# Side-chain swaps in a nanobody against an L,D-transpeptidase domain

The target was an L,D-transpeptidase catalytic domain-containing protein from Bacillota, and the binder was a nanobody of 123 residues.

Target sequence: MNPIPQRKIMIRRSSRQIELYDGNQLLACYPCAVGKNATPTPLGNYAVSTKVINPGGAFGTRWLGLSLPDYGIHGTNKPSSIGTQASLGCIRMHNHHVEALYNQVGVGTPVVITE

Starting nanobody: EVQLVESGGGLVQAGGSLRLFCAASGFTVSSYWISWLRQAPGKRREWVALIFKKGRSEYADSVKDRFTISRDNAKNTVSLQMNSLKPEDTAIYFCARMTYIERGNDAYFDKYWGQGTQVTVSS

The two are predicted to dock like this:
Amino acid sequence: MNPIPQRKIMIRRSSRQIELYDGNQLLACYPCAVGKNATPTPLGNYAVSTKVINPGGAFGTRWLGLSLPDYGIHGTNKPSSIGTQASLGCIRMHNHHVEALYNQVGVGTPVVITE
Amino acid sequence: EVQLVESGGGLVQAGGSLRLFCAASGFTVSSYWISWLRQAPGKRREWVALIFKKGRSEYADSVKDRFTISRDNAKNTVSLQMNSLKPEDTAIYFCARMTYIERGNDAYFDKYWGQGTQVTVSS
């Protein structure tokens, strides 16, 4: 019996894109905002540590916390910032995109942040 | 017992400054996300600023570059410096401790609130 393919989130900091994979298959690609040059989003290998519904404010409709404290993938109340280096380090998505991502990943899902 | 007490509110002219304080007891401010929210008459409570456990801050767009949240761990307080105040900043200001309630793989925010402090900005 084949194992169930595992989902993974890849964040491309230079292109400001989030990719969702199931094994080797790309399921979705979403634009995002990343940290400013002075407060860059840290590269590395992480995992989803928490999933929060309706965090509100600057975080929009969903928060996916990373295994790096105080960092997360979240929605936004400023959609014009998506696609730019606008944050103080967190990764912003359009609310409907982060809602879709939230429903497709779980606590423990690998999150790799690269250039 | 967990308590949050806001102070420093008052009446100020437009363009002026005011500094709010949030004194915490029963917990350590650096162990939680602490936020400021405000509620104008007849409006829903809206988020203003947040300080993370490691000290990074986030702000609502309406107050960015005018307000600064900071934390004094020795006094166990969080403060909000408010500059270039506008009449639309008139509200009751609350500090809140952000707490997670977990159910399975999901979490929900819960907030522990102070009583608030009134800020009135006259034109």

All structures and binding outcomes here were predicted by a computer model, and none was measured. Residues are numbered sequentially along each chain, without an antibody numbering scheme.

The starting design used all three binding loops, CDR1 to CDR3. Its Trp33, Leu50 and Phe52 gathered around target Phe59, while its Trp33, Lys53, Lys54 and Arg56 hydrogen-bonded to target Asp70. CDR3 lay along the target strand that includes Lys51, Val52 and Ile53. From the nanobody's framework, Trp47 rested on target Ala58, and Asp61 formed a salt bridge with target Lys78.

Each step made one or more swaps in the nanobody, working from the best design so far.

## CDR3 and the surroundings of target Phe59

The first step was A107L in CDR3. Against the starting design, this variant was predicted to tie on affinity, so alanine stayed. Binder Ala107 had touched target Val52 and paired its backbone with those of target Lys51 and Ile53. Leucine lost the Lys51 hydrogen bond but added contact with target Thr50, and the two changes may have offset each other.

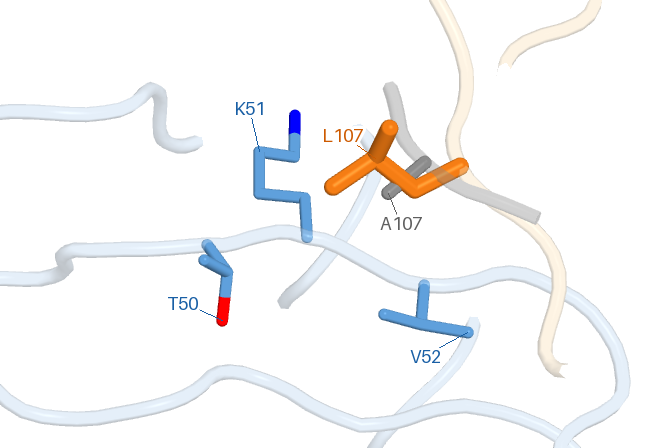
A107L beside target Thr50, Lys51 and Val52, with the old side chain in gray, the new one in orange and target residues in blue. Only one of the repeated predictions is pictured each time, with dashes for its possible hydrogen bonds; a bond that most other predictions lack is treated as absent in the text.

After M98W, also in CDR3, predicted affinity improved, and the swap was carried forward. Binder Met98 had made no lasting contact, whereas tryptophan reached target Phe59. Its broad ring probably extended the aromatic cluster there. Elsewhere, binder Tyr59 met target Leu88, binder Phe109 met target Trp63, and binder Lys111 hydrogen-bonded to the backbone of target Pro55.

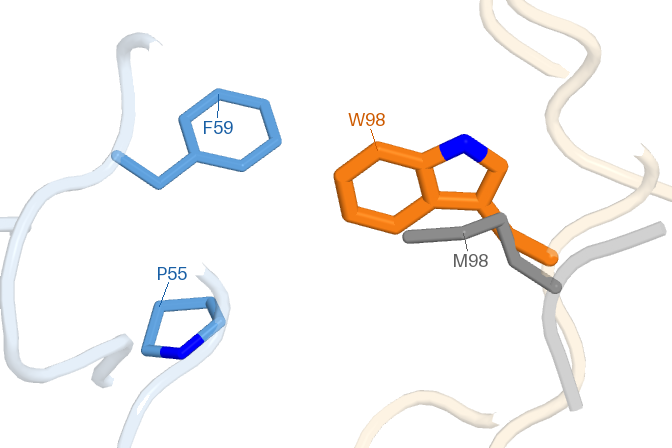
M98W with target Pro55 and Phe59.

The model estimated that F52N, in CDR2, greatly diminished binding. Binder Phe52 had lain against target Phe59 and Asp70, and a small polar amide would be expected to replace that ring poorly. The variant could not be placed reliably on the target, so this explanation rested on the old contacts alone.

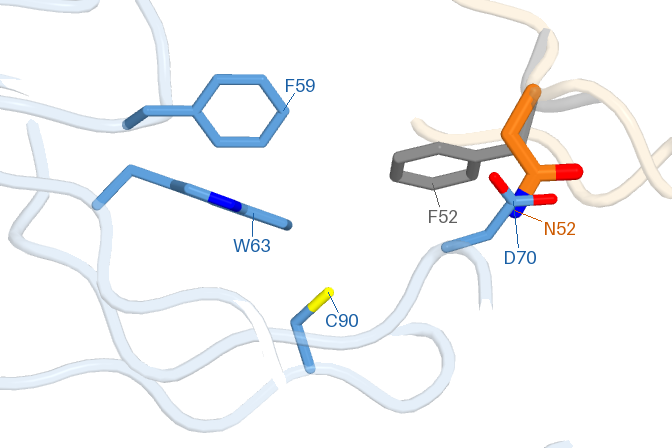
F52N laid onto the earlier design's pose, near target Phe59, Trp63, Asp70 and Cys90.

The next step combined W98E, D106Y and A107S. Computationally, this binder compared very unfavorably with the best design so far, and its position on the target was uncertain. Previously, binder Trp98 had touched target Phe59, binder Asp106 had engaged target Ile53 and Tyr102, and binder Ala107 had rested on target Val52. Putting a charge beside a phenyl ring could have been costly, but no single swap could be blamed.

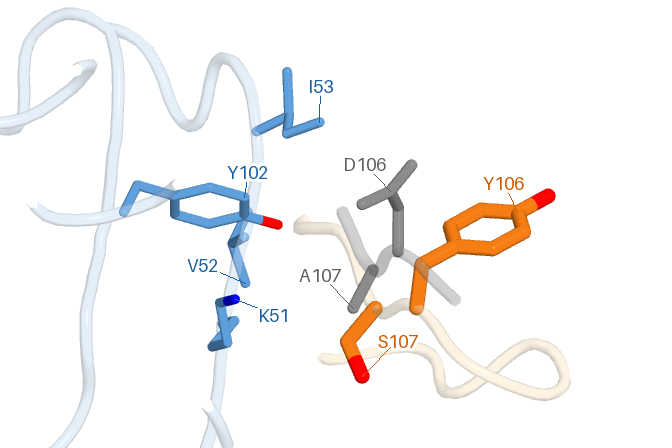
A107S and D106Y with target Lys51, Val52, Ile53 and Tyr102.

Against the best design so far, the Y108W variant was predicted to lose heavily on affinity. Both rings at this CDR3 position only grazed target Val52 and Ile53, which explained little. However, binder Asp106 lost its contacts with target Ile53 and Tyr102, and binder Arg56 lost a hydrogen bond to target Tyr71. The larger ring may have acted indirectly by shifting the loop.

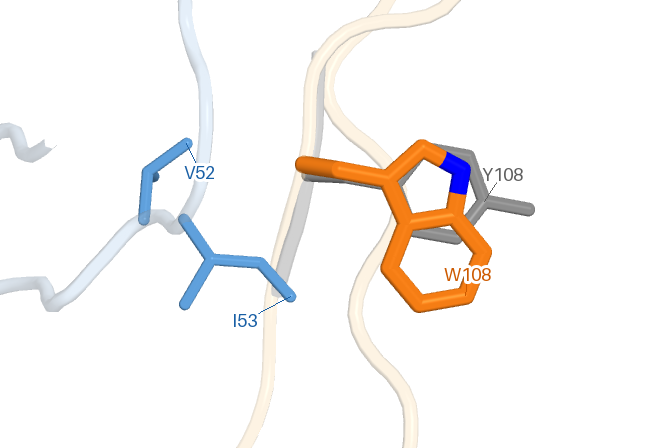
Y108W beside target Val52 and Ile53.

## CDR2 near target Leu88, and CDR3 along the strand

Predicted affinity after S57L, in CDR2, was essentially unchanged, and serine was retained. Either side chain only brushed target Leu88, so the added hydrophobic surface apparently found little to cover. Binder Arg56 lost its bond to target Tyr71 and binder Tyr59 left target Leu88, without evident cost.

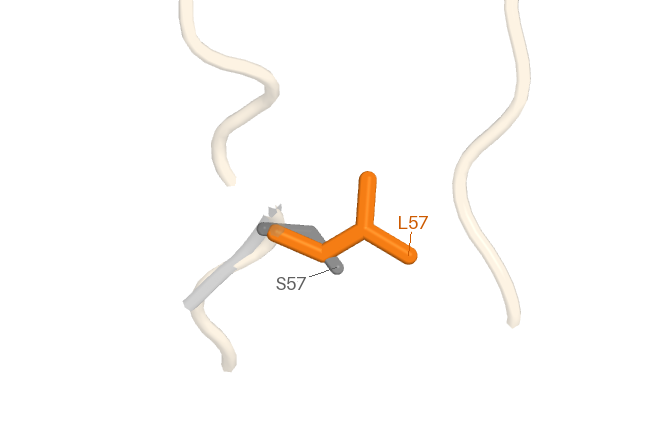
S57L, with no target residue near enough to be drawn.

The model estimated that K54Y, F109L and K111M together sharply diminished binding, and it found no dependable arrangement for the complex. Binder Phe109 had contacted target Val52, Pro55 and Trp63, a spread that leucine might not span. Methionine could not replace the side-chain hydrogen bonding of binder Lys111, which had reached target Pro55. Binder Lys54 had held target Asp70 through its backbone, which tyrosine could in principle also do. The three effects could not be separated.

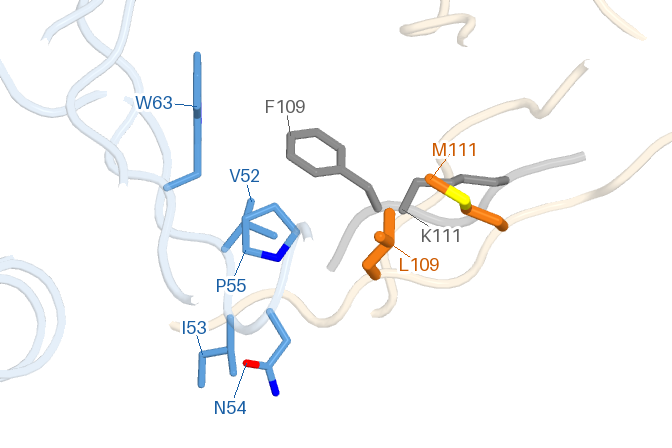
F109L and K111M with target Val52, Ile53, Asn54, Pro55 and Trp63.

Computationally, the binder carrying Y100H in CDR3 bound less favorably than the best design so far. Its Tyr100 had rested against target Thr50 and Val52, while histidine hardly reached them. A compact polar ring was perhaps a poorer neighbor for the methyl groups of those strand residues.

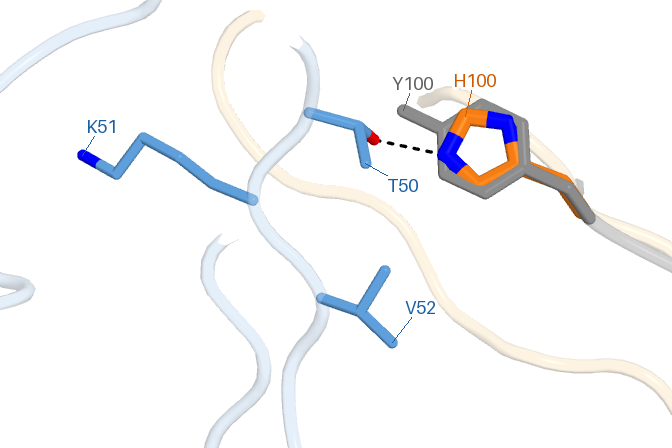
Y100H next to target Thr50, Lys51 and Val52.

Another step joined E58M in CDR2 with E102R and N105E in CDR3. This variant was predicted to win on affinity against the best design so far, and all three swaps were kept. Binder Glu58 had touched target Leu88, hydrogen-bonded to its backbone and formed a salt bridge with target Arg92. Methionine gave up the polar bonds and settled against target Phe59 and Leu88, both suitable partners for a flexible nonpolar chain.

Binder Asn105 had lacked a stable partner, but glutamate lay against the positively charged target Lys51 and bonded to the backbone of target Val107. Binder position 102 made no persistent contact before or after. Elsewhere, binder Asp106 gained packing against target Tyr102, while binder Tyr59 and Lys111 let go of target Leu88 and Pro55, respectively. The new contacts plausibly outweighed the losses, although no swap was tested alone.

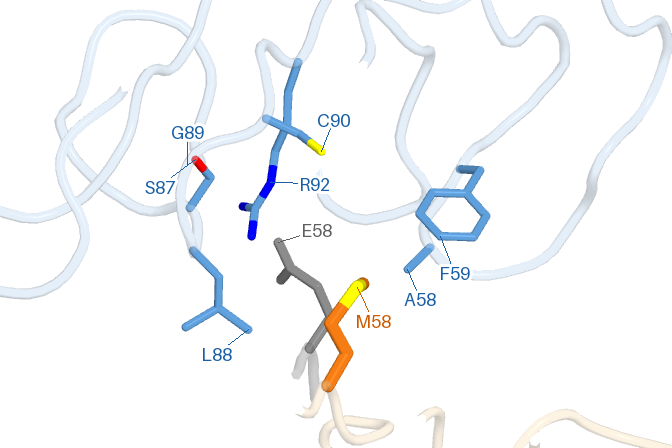
E58M among target residues including Phe59, Leu88 and Arg92.

## The aromatic cluster and the strand around target Val52

Predicted affinity after F52S was greatly reduced, and the model could not settle on a bound position. Like asparagine, serine was too short and polar to mimic the ring that had covered target Phe59 and Asp70. Two separate replacements now suggested that the interface depended on the packing of binder Phe52.

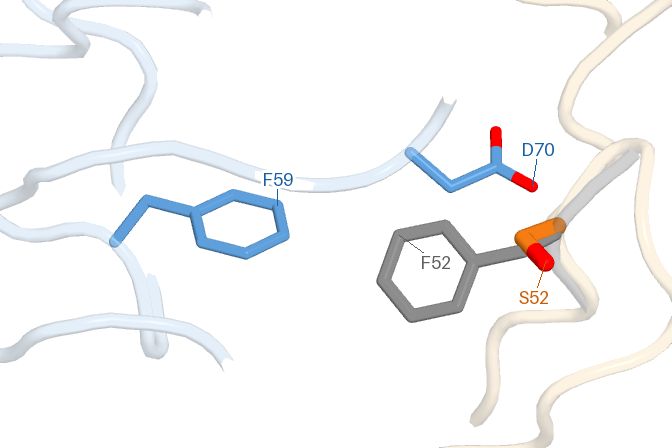
F52S laid onto the earlier design's pose, beside target Phe59 and Asp70.

The model estimated that Y100P did not appreciably change binding, so the swap was not adopted. Binder Tyr100 had by then been leaning on target Thr50 alone, and proline made no consistent contact. The tyrosine ring therefore seemed dispensable in this design, a caution against explaining the histidine result by lost contact alone.

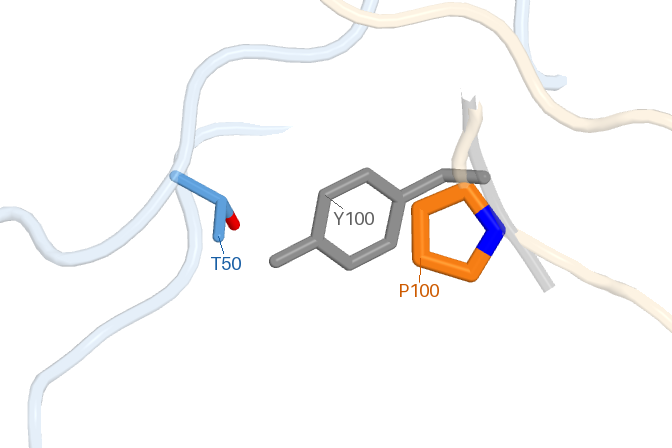
Y100P with target Thr50.

Computationally, the binder carrying W33M in CDR1 bound unfavorably compared with the best design so far. Its Trp33 had pressed against target Phe59 and Trp63 and hydrogen-bonded to target Asp70. Methionine, which lacks both the ring and its NH donor, merely skimmed Phe59. Binder Trp47, Phe52 and Lys54 gained contacts while binder Lys53 and Met58 each lost one, a rearrangement that apparently did not compensate.

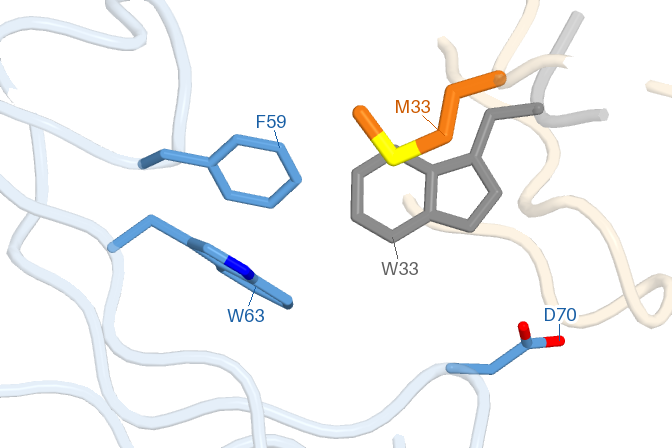
W33M with target Phe59, Trp63 and Asp70.

Against the best design so far, the variant combining F52V, Y100E and Y108H lost by a wide margin on predicted affinity. It yielded no trustworthy structure of the complex. The binder had given up the rings of Phe52 (on target Phe59 and Asp70), Tyr100 (on target Thr50) and Tyr108 (on target Ile53). Earlier steps made the loss of Phe52 a plausible contributor, but its share remained unknown.

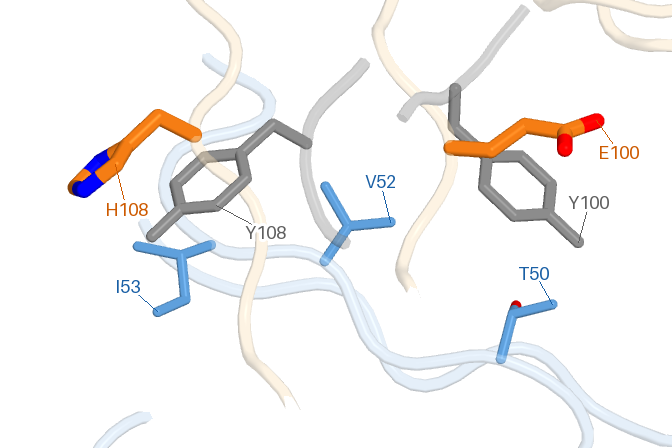
Y108H and Y100E along target Thr50, Val52 and Ile53.

Modelled affinity after A107E fell steeply. Glutamate kept the backbone pairing with target Ile53 but lost alanine's bond to target Lys51 and its contact with target Val52. Binder Asp106 also stopped packing against target Tyr102. Leucine had earlier lost the same Lys51 bond at no clear cost, so the likelier problem was a charge beside the nonpolar Val52.

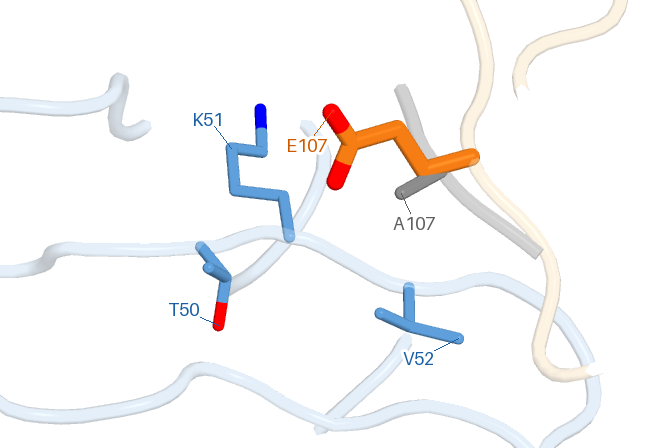
A107E beside target Thr50, Lys51 and Val52.

The model estimated that Y100L boosted binding, and this variant became the best design so far. Binder Tyr100 had rested on target Thr50, whereas leucine made only glancing contact with target Thr50 and Val52, so direct packing did not explain the gain. Binder Lys111 did recover its hydrogen bond to the backbone of target Pro55, suggesting that leucine may have helped CDR3 sit differently.

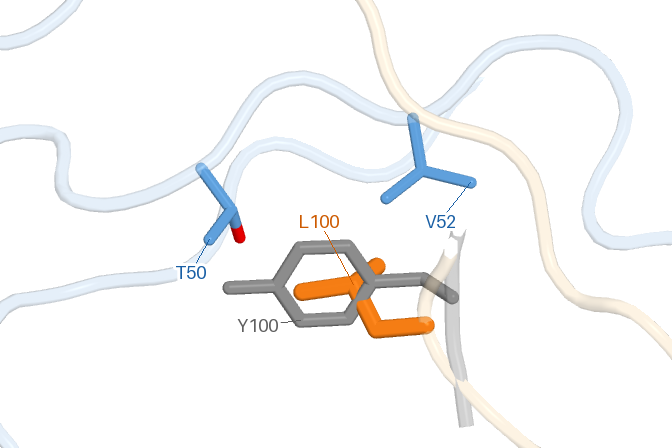
Y100L with target Thr50 and Val52.

## The interface rim and the loop at target Asp70

Computationally, the binder carrying R102K in CDR3 bound comparably to the best design so far, and arginine stayed. Binder Arg102 had only just reached target Ser49 and Thr50, and lysine held no regular contact. A swap that preserved charge at so peripheral a site probably had little to disturb.

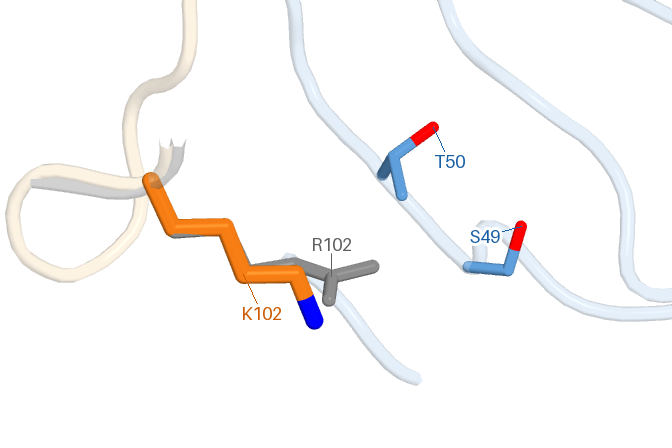
R102K near target Ser49 and Thr50.

The S57M variant was predicted to tie on affinity with the best design so far and was set aside. Like serine and leucine at this CDR2 position, methionine scarcely met target Leu88. The position appeared to tolerate a larger side chain without benefiting from it.

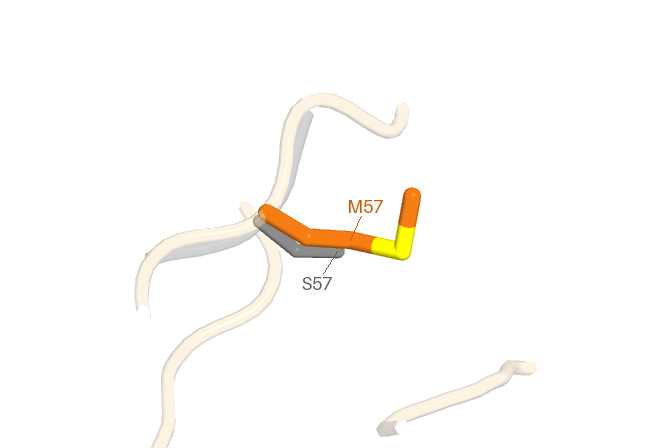
S57M, with no target residue within drawing range.

Predicted affinity after the CDR2 swaps F52I, K53F and K54Q was greatly reduced. All three new residues touched target Asp70, but binder Ile52 did not reach target Phe59, and binder Phe53 lacked the backbone hydrogen bond that lysine had made to Asp70. Binder Gln54 kept its backbone bond. Extra packing around an acidic residue was probably a poor trade for these losses, though the swaps were not tested separately.

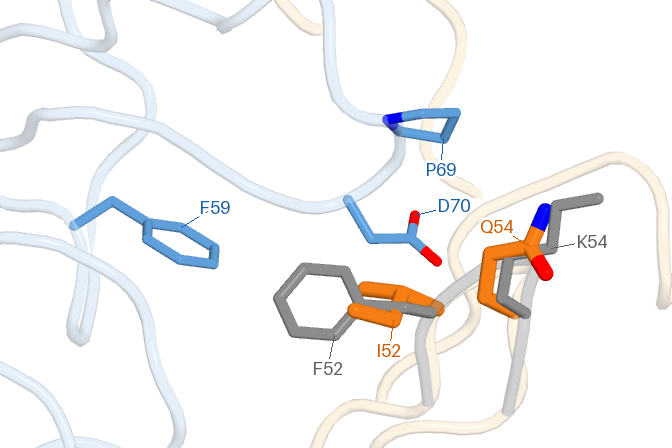
F52I and K54Q with target Phe59, Pro69 and Asp70.

## The whole interface

The best design overall carried E58M, M98W, Y100L, E102R and N105E. It was predicted to bind far better than the start, with moderate confidence in the modelled interface.

Final nanobody: EVQLVESGGGLVQAGGSLRLFCAASGFTVSSYWISWLRQAPGKRREWVALIFKKGRSMYADSVKDRFTISRDNAKNTVSLQMNSLKPEDTAIYFCARWTLIRRGEDAYFDKYWGQGTQVTVSS

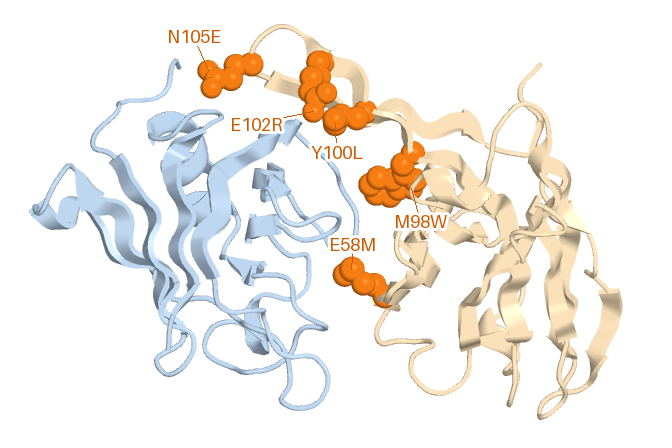
The whole final complex, with the target in pale blue, the binder in pale orange and side chains that differ from the start as orange spheres.

The predictions favored a binder that surrounded target Phe59 with aromatic and nonpolar side chains: Trp33, Leu50, Phe52, Met58 and Trp98. Single swaps supported the rings at binder positions 33, 52 and 98, and every variant lacking Phe52 fared far worse. Next to this cluster, the favored designs hydrogen-bonded to target Asp70 through binder Trp33 and the CDR2 backbone.

Along the target strand, the predictions favored backbone pairing from a nonpolar binder residue 107, with alanine sufficient, flanked by Asp106 and Tyr108. Leucine did best at binder position 100 despite little direct contact. Binder Glu105 near target Lys51, like Met58, had support only as part of a combined change, while binder positions 57 and 102 were indifferent to the single swaps tried.

The changes to avoid in the binder, according to the model, were small polar residues at 52, methionine at 33, histidine at 100, glutamate at 107 and tryptophan at 108.